Mutating a nanobody against an HxlR-type helix-turn-helix protein

The target is a Streptomyces protein containing an HxlR-type helix-turn-helix domain. The site considered here comprises helical surfaces, a short loop and neighboring strand residues, and it mixes charged side chains with nonpolar ones.

Target sequence: MTSKRAKDLNVCGVTAAIAVIDGKWKTSLLWLLESGPHRPAELRRRLPGLSEKVLTQALREMEADGLVHREVHDVLPLKTVYSLTSFGRELSEALAPLSDWGHRRLDRLAAS

The binder is a 112-residue nanobody, with three variable loops, CDR1 to CDR3, on a supporting framework.

Starting sequence: EVQLVESGGGLVQAGGSLRLSCVASGITISKRAMAWYRQPPGNERDWVATIRRGITEYADSVKGRFTVSRDNAKNTLYLQMNSLEPEDTATYYCWDSKSQIWGQGTLVTVSS

The predicted pose of the binder on its target:
Amino acid sequence: MTSKRAKDLNVCGVTAAIAVIDGKWKTSLLWLLESGPHRPAELRRRLPGLSEKVLTQALREMEADGLVHREVHDVLPLKTVYSLTSFGRELSEALAPLSDWGHRRLDRLAAS
Amino acid sequence: EVQLVESGGGLVQAGGSLRLSCVASGITISKRAMAWYRQPPGNERDWVATIRRGITEYADSVKGRFTVSRDNAKNTLYLQMNSLEPEDTATYYCWDSKSQIWGQGTLVTVSS
Repeated sequence: MTSKRAKDLNVCGVTAAIAVIDGKWKTSLLWLLESGPHRPAELRRRLPGLSEKVLTQALREMEADGLVHREVHDVLPLKTVYSLTSFGRELSEALAPLSDWGHRRLDRLAAS
Repeated sequence: EVQLVESGGGLVQAGGSLRLSCVASGITISKRAMAWYRQPPGNERDWVATIRRGITEYADSVKGRFTVSRDNAKNTLYLQMNSLEPEDTATYYCWDSKSQIWGQGTLVTVSS
């Protein structure tokens, strides 16, 4: 990535972070995977409305961004488990203050 | 170096209660994301409950019956299990998100 944005130091870090959580489901998946390793079926049960196709695509993108690790256990039946990488856990921790701010915003909206 | 040691399992009649403990060493458990999983005989390990940043979450099958908590002074994670059913029979494991270490497990058998 050798774009003009490499020259704008005041937006590079935040823009880079937002790029890896873009989309409807990735922040929710980070939240769930903070809870521990999950099989795809478990993730779908905890996120109603998330289709298998959308989940697979999101997890693949998160894997490509270095946020999750995919592990396959046993030959048959194959058991695929996803967990956060160290880097994914760092991002999840970095999002905690933002989540706190977001909850305060929701509280303000409910009180209005 | 990091160890999680579960205890408190045993045989209990349906409708009964047990409290599991997970004593941690090599880490300080405060503010960490930690979880309980269980593995029923002949089945896969399933998520049960998570505690992180003051928020607790539970699998649908245990909501209202199980409570996760921690005692920071004793560096111990607890799982209070009430209204036990035979389907709760499993080896219960403690898990720490940051170290990604599992405990050795403690067996809970619920007889009808």

Numbering is sequential along each chain and follows no antibody scheme. All structures and binding effects here come from computer models, and none is measured. Each mutant is made from the running best, initially the starting design, and compared with it.

1. For Glu57Arg/Ser97Leu, the model predicts impaired binding. The mutations reverse a charge in CDR2 and replace a small hydroxyl side chain in CDR3 with a larger hydrophobic one. Neither the starting design nor this mutant can be placed reliably on the target, so contacts cannot explain the loss.

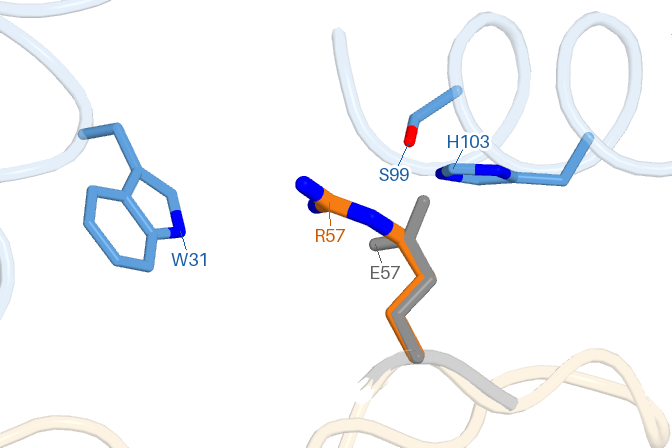
Glu57Arg near target Trp31, Ser99 and His103, with the old binder laid onto the new pose (old side chain gray, new orange, target residues blue). Throughout, dashed lines are the polar contacts of just the one model drawn; the description keeps to bonds found in a majority of the models.

2. Ser97Phe likely makes the nanobody a looser binder than the running best. A bulky aromatic ring replaces a small hydrogen-bonding group. Size or polarity could matter, but the binding geometry remains uncertain.

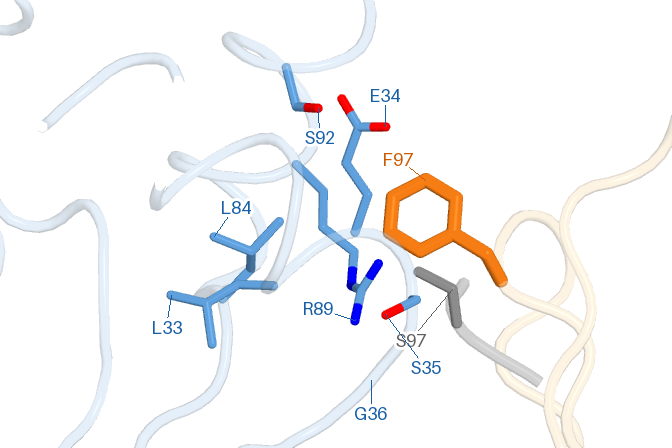
Ser97Phe beside target Glu34, Ser35 and Arg89.

3. Glu57Tyr, placed in the running best, shifts predicted binding unfavorably. CDR2 gives up a negative charge for a neutral ring. The carboxylate may be useful, although there is no dependable pose to identify a partner.

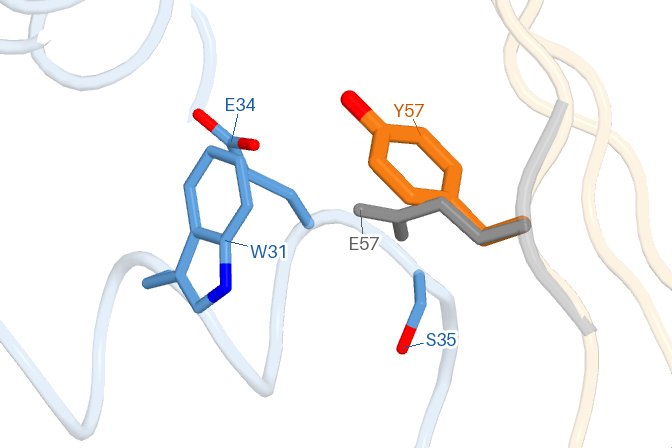
Glu57Tyr near target Trp31, Glu34 and Ser35, with the old binder laid onto the new pose.

4. The prediction for Arg53Asn/Gln100Tyr is weaker binding. CDR2 loses a positive charge while CDR3 gains an aromatic ring. The complex is unresolved, and the two effects cannot be separated.

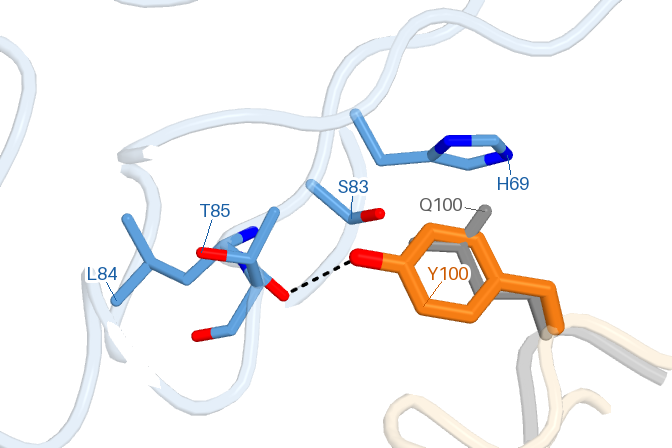
Gln100Tyr near target His69, Ser83 and Leu84, with the old binder superposed on the new pose.

5. Arg52Glu/Glu57Tyr is expected to give a looser binder. It combines a CDR2 charge reversal with a tyrosine already unfavorable alone. With no trustworthy placement, it tells us little about binder position 52.

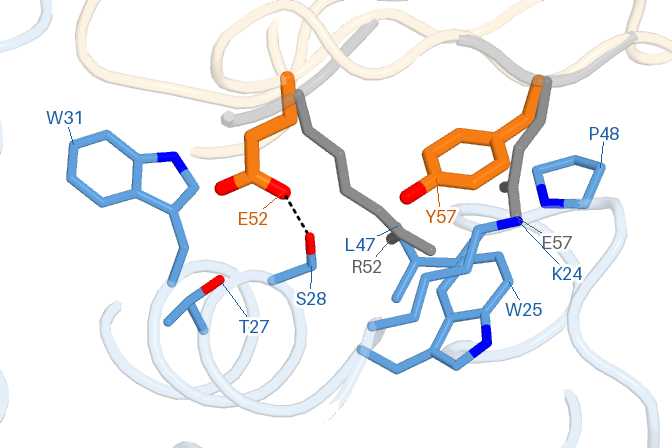
Arg52Glu/Glu57Tyr near target Lys24, Trp25 and Trp31, with the old binder superposed on the new pose.

6. Gln100Thr leaves predicted binding about where it was. This CDR3 side chain becomes shorter and branched but stays polar, and the pose stays uncertain. The mutation is not kept.

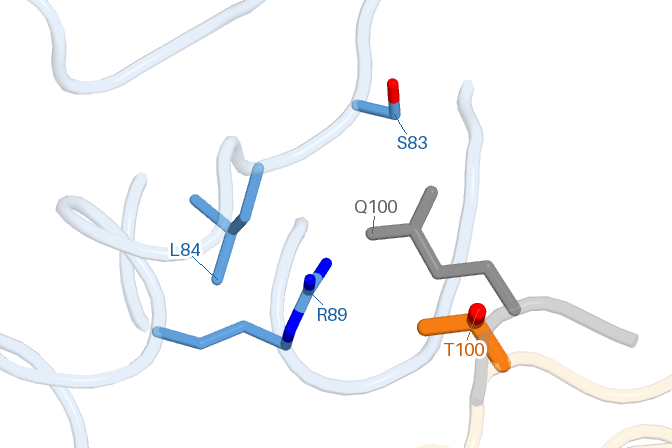
Gln100Thr beside target Ser83, Leu84 and Arg89.

7. For Arg52Tyr/Ser97Val, the model predicts impaired binding. A CDR2 charge and a CDR3 hydroxyl give way to more hydrophobic groups, again without reliable contacts to interpret. The starting design remains the running best.

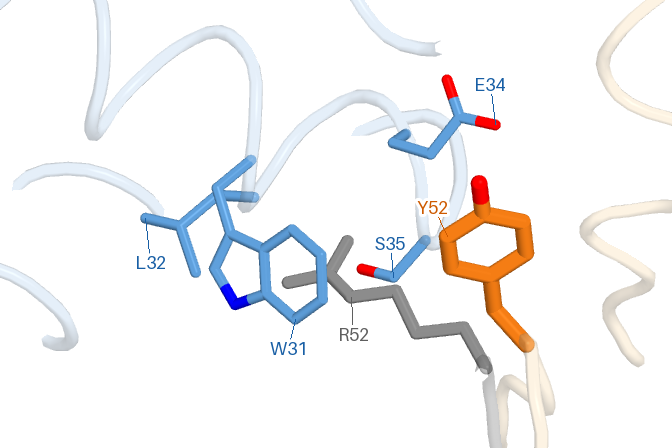
Arg52Tyr beside target Trp31, Leu32, Glu34 and Ser35.

8. Trp95Tyr/Lys98Arg is predicted to make a far tighter binder and becomes the running best. The nanobody now has a well-defined pose. In CDR3, Tyr95 rests against target Ser35, Gly36 and Pro37, while Arg98 lies against target Arg89. The smaller ring may fit better where the target's helix turns into a loop, and arginines can stack despite their like charges. Either mutation, or both, could account for the gain.

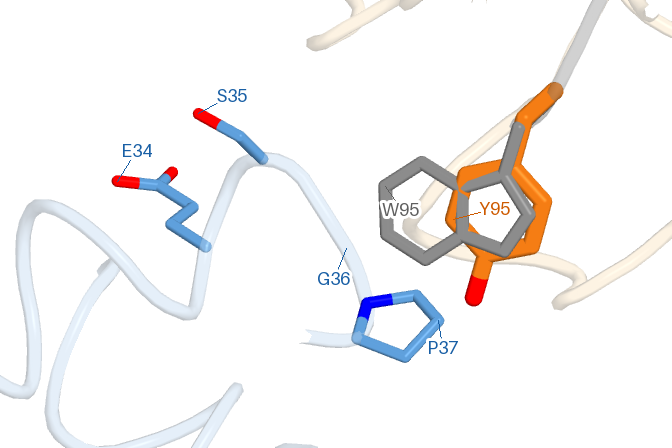
Trp95Tyr beside target Glu34, Ser35, Gly36 and Pro37.

9. Arg52Lys shifts predicted binding favorably and is carried forward. Both side chains at this CDR2 position lie against target Trp31, hydrogen-bond to its backbone and form a salt bridge with target Glu34. The arginine also sits close to target Arg46, whereas the lysine here does not. The gain plausibly comes from easing repulsion while preserving the useful contacts.

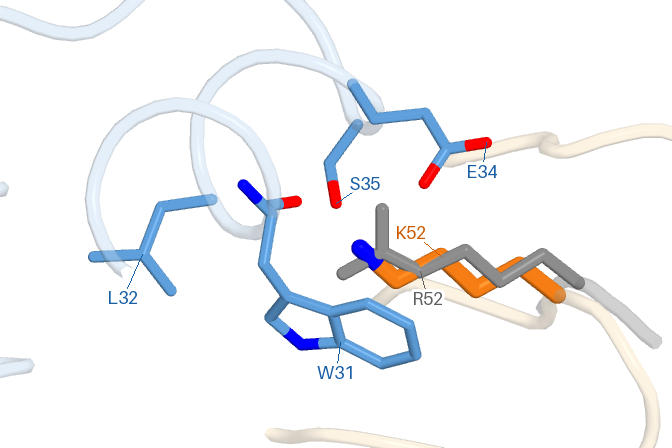
Arg52Lys beside target Trp31, Glu34 and Ser35.

10. The prediction for Glu57Asn is severely impaired binding. Binder Glu57 contacts target Trp31, hydrogen-bonds to it and forms a salt bridge with target Arg46. With asparagine, the model no longer settles on a pose. A shorter, neutral side chain cannot supply that salt bridge, and loss of the charge may also explain why tyrosine fares poorly here.

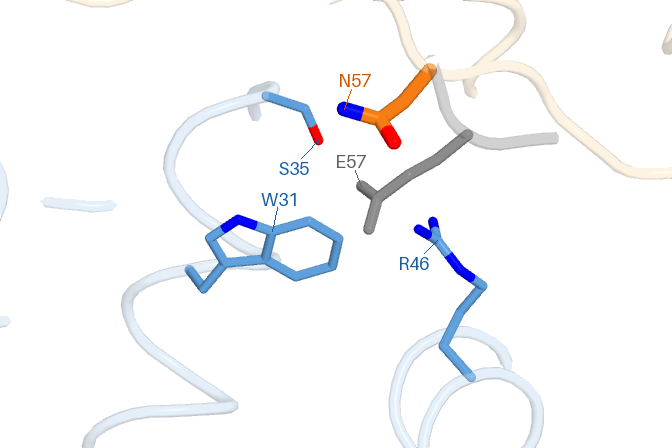
Glu57Asn beside target Trp31, Ser35 and Arg46.

11. Lys52Val is expected to make a far looser binder. The placement becomes unreliable, probably because short, nonpolar valine can reproduce neither lysine's hydrogen bond to the target Trp31 backbone nor its pairing with target Glu34.

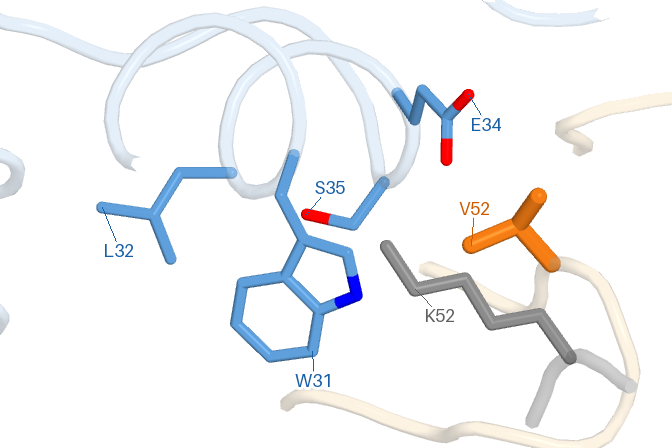
Lys52Val beside target Trp31, Leu32 and Glu34.

12. Lys31Gly/Thr50Asp shifts modelled binding favorably, and both mutations join the running best. Binder position 31, in CDR1, has no persistent target contact before or after. In CDR2, Asp50 retains threonine's packing and hydrogen bond with target Ser35 and adds a salt bridge to target Arg46. Its neighbors adjust: binder Arg53 gains a hydrogen bond to the backbone of target Ser92, while binder Lys52 trades its salt bridge with target Glu34 for packing and comes near the like charge of Arg46. The new salt bridge is a reasonable explanation, but neither mutation is tested alone.

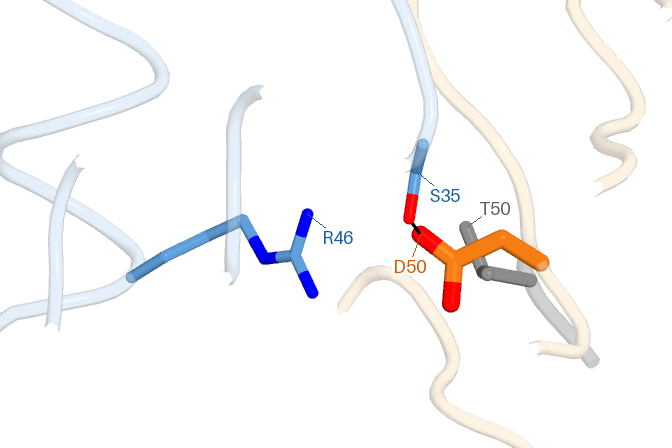
Thr50Asp beside target Ser35 and Arg46.

13. For Arg53Lys/Tyr95Asn, the model predicts greatly impaired binding. In the running best, binder Arg53 lies against target Trp31 and Ala96, pairs with Glu34 and bonds to the Ser92 backbone, while binder Tyr95 covers target Ser35 to Pro37. The mutant has no dependable pose. Lysine keeps the charge but lacks arginine's broad hydrogen-bonding head, and asparagine lacks a ring, so either change could be responsible.

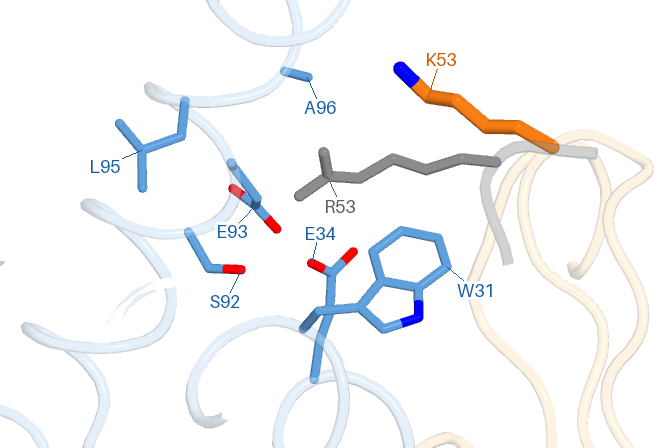
Arg53Lys near target Trp31, Glu34, Ser92 and Ala96, with the mutant laid onto the earlier design's pose.

14. Arg98Gln/Gln100Leu is predicted to make a looser binder. Binder Arg98 lies along target Arg89 and, in the running best, forms a salt bridge with target Glu93. Glutamine loses the bridge and only grazes Arg89. Binder Gln100 merely brushes target Leu84 and Arg89, and leucine brushes just the latter. Position 98 has more to lose and is the likelier cause, though it is not isolated. A new contact between binder Glu44 and target Arg39 evidently does not compensate.

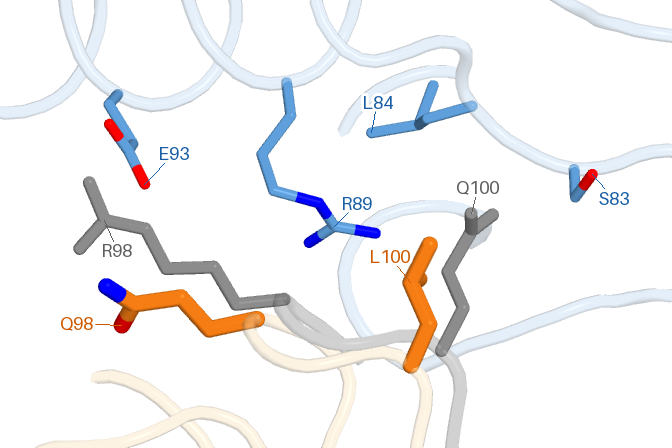
Arg98Gln/Gln100Leu beside target Leu84, Arg89 and Glu93.

15. Lys52Val/Ser97Tyr, placed in the running best, shifts predicted binding sharply for the worse. It removes the lysine that engages target Trp31, Glu34 and Ser35, and no reliable pose remains. It also removes binder Ser97, which nestles against target Ser35 and hydrogen-bonds to the target's Glu34 backbone and Arg89. Tyrosine may be too large there, but the valine is already very damaging alone.

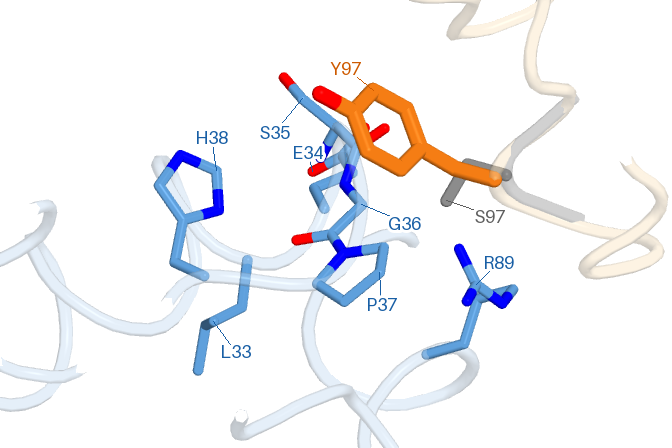
Ser97Tyr near target Glu34, Ser35 and Arg89, with the mutant laid onto the earlier design's pose.

16. The prediction for Ser97Thr is much weaker binding. Threonine keeps the bond to the target Glu34 backbone, the contact with Ser35 and the bond from its own backbone to target Arg89, but the side-chain hydrogen bond to Arg89 disappears. Added packing against Glu34, and between binder Glu44 and target Arg39, does not make up for it. The extra methyl group may misalign the hydroxyl in a tight space, consistent with the poor showing of every mutant that enlarges this residue.

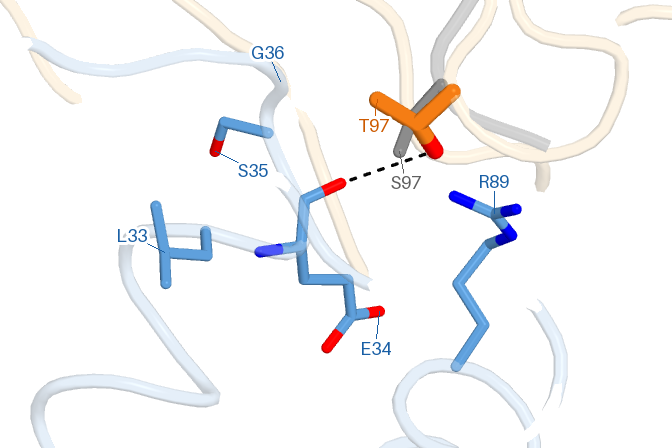
Ser97Thr beside target Glu34, Ser35 and Arg89.

17. Ala35Leu/Asp50Asn is expected to give a far looser binder. Binder Ala35, in CDR1, only skims target Ser35, whereas binder Asp50 hydrogen-bonds to that serine and pairs with target Arg46. The mutant cannot be placed with confidence. Leucine may crowd the interface, and neutral asparagine cannot form the salt bridge, but their shares of the loss are unknown.

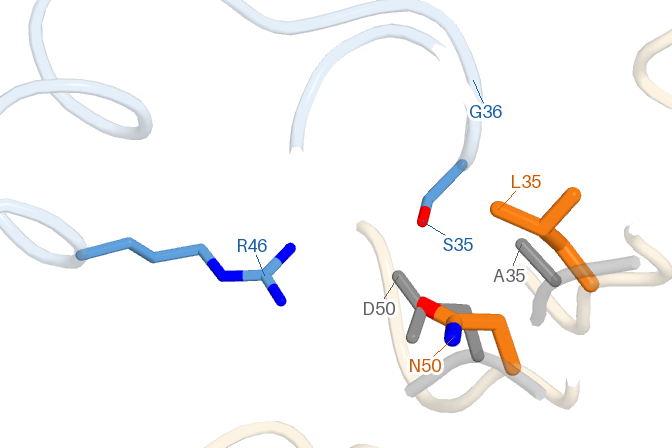
Ala35Leu/Asp50Asn beside target Ser35, Gly36 and Arg46.

The best design overall is mutant 12, which carries Lys31Gly/Thr50Asp/Arg52Lys/Trp95Tyr/Lys98Arg. It has a confidently modelled interface and is predicted to bind far better than the starting design.

Final sequence: EVQLVESGGGLVQAGGSLRLSCVASGITISGRAMAWYRQPPGNERDWVADIKRGITEYADSVKGRFTVSRDNAKNTLYLQMNSLEPEDTATYYCYDSRSQIWGQGTLVTVSS

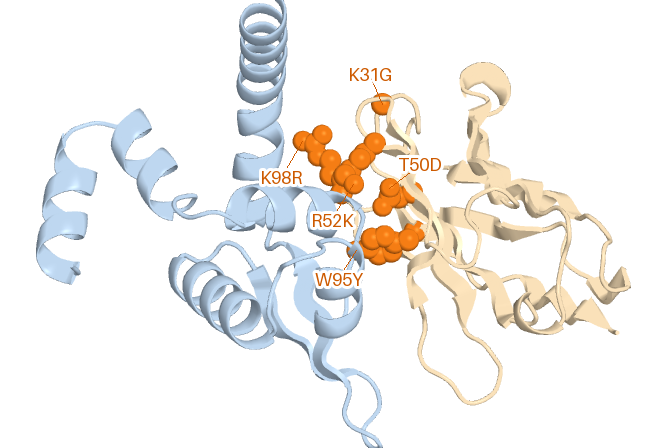
The whole final complex, with the target pale blue, the binder pale orange and side chains that differ from the start as orange spheres.

Against this target, the predictions favor a CDR2 that offers both charges in the appropriate places. Binder Asp50 and Glu57 supply carboxylates for target Arg46, while long, basic Lys52 and Arg53 reach target Trp31 and Glu34. At binder position 52, lysine is preferred to arginine and strongly preferred to valine.

In CDR3, they favor tyrosine at 95 over target Ser35 to Pro37, together with arginine at 98 beside target Arg89 and Glu93. Position 97 is best kept as a small serine that links target Glu34 and Arg89. The binder's framework adds modelled contacts that no mutation tests, including Tyr37 and Trp102 on target Pro37, Asp46 with target Arg39, and Trp47 on target His38 and Arg46.

The predictions argue against removing the binder's negative charge at 57, putting a short nonpolar residue at 52, or enlarging 97 by even a methyl group. On the weaker evidence of paired mutations, they also discourage neutralizing 50 or 98, replacing the arginine at 53, and removing the ring at 95.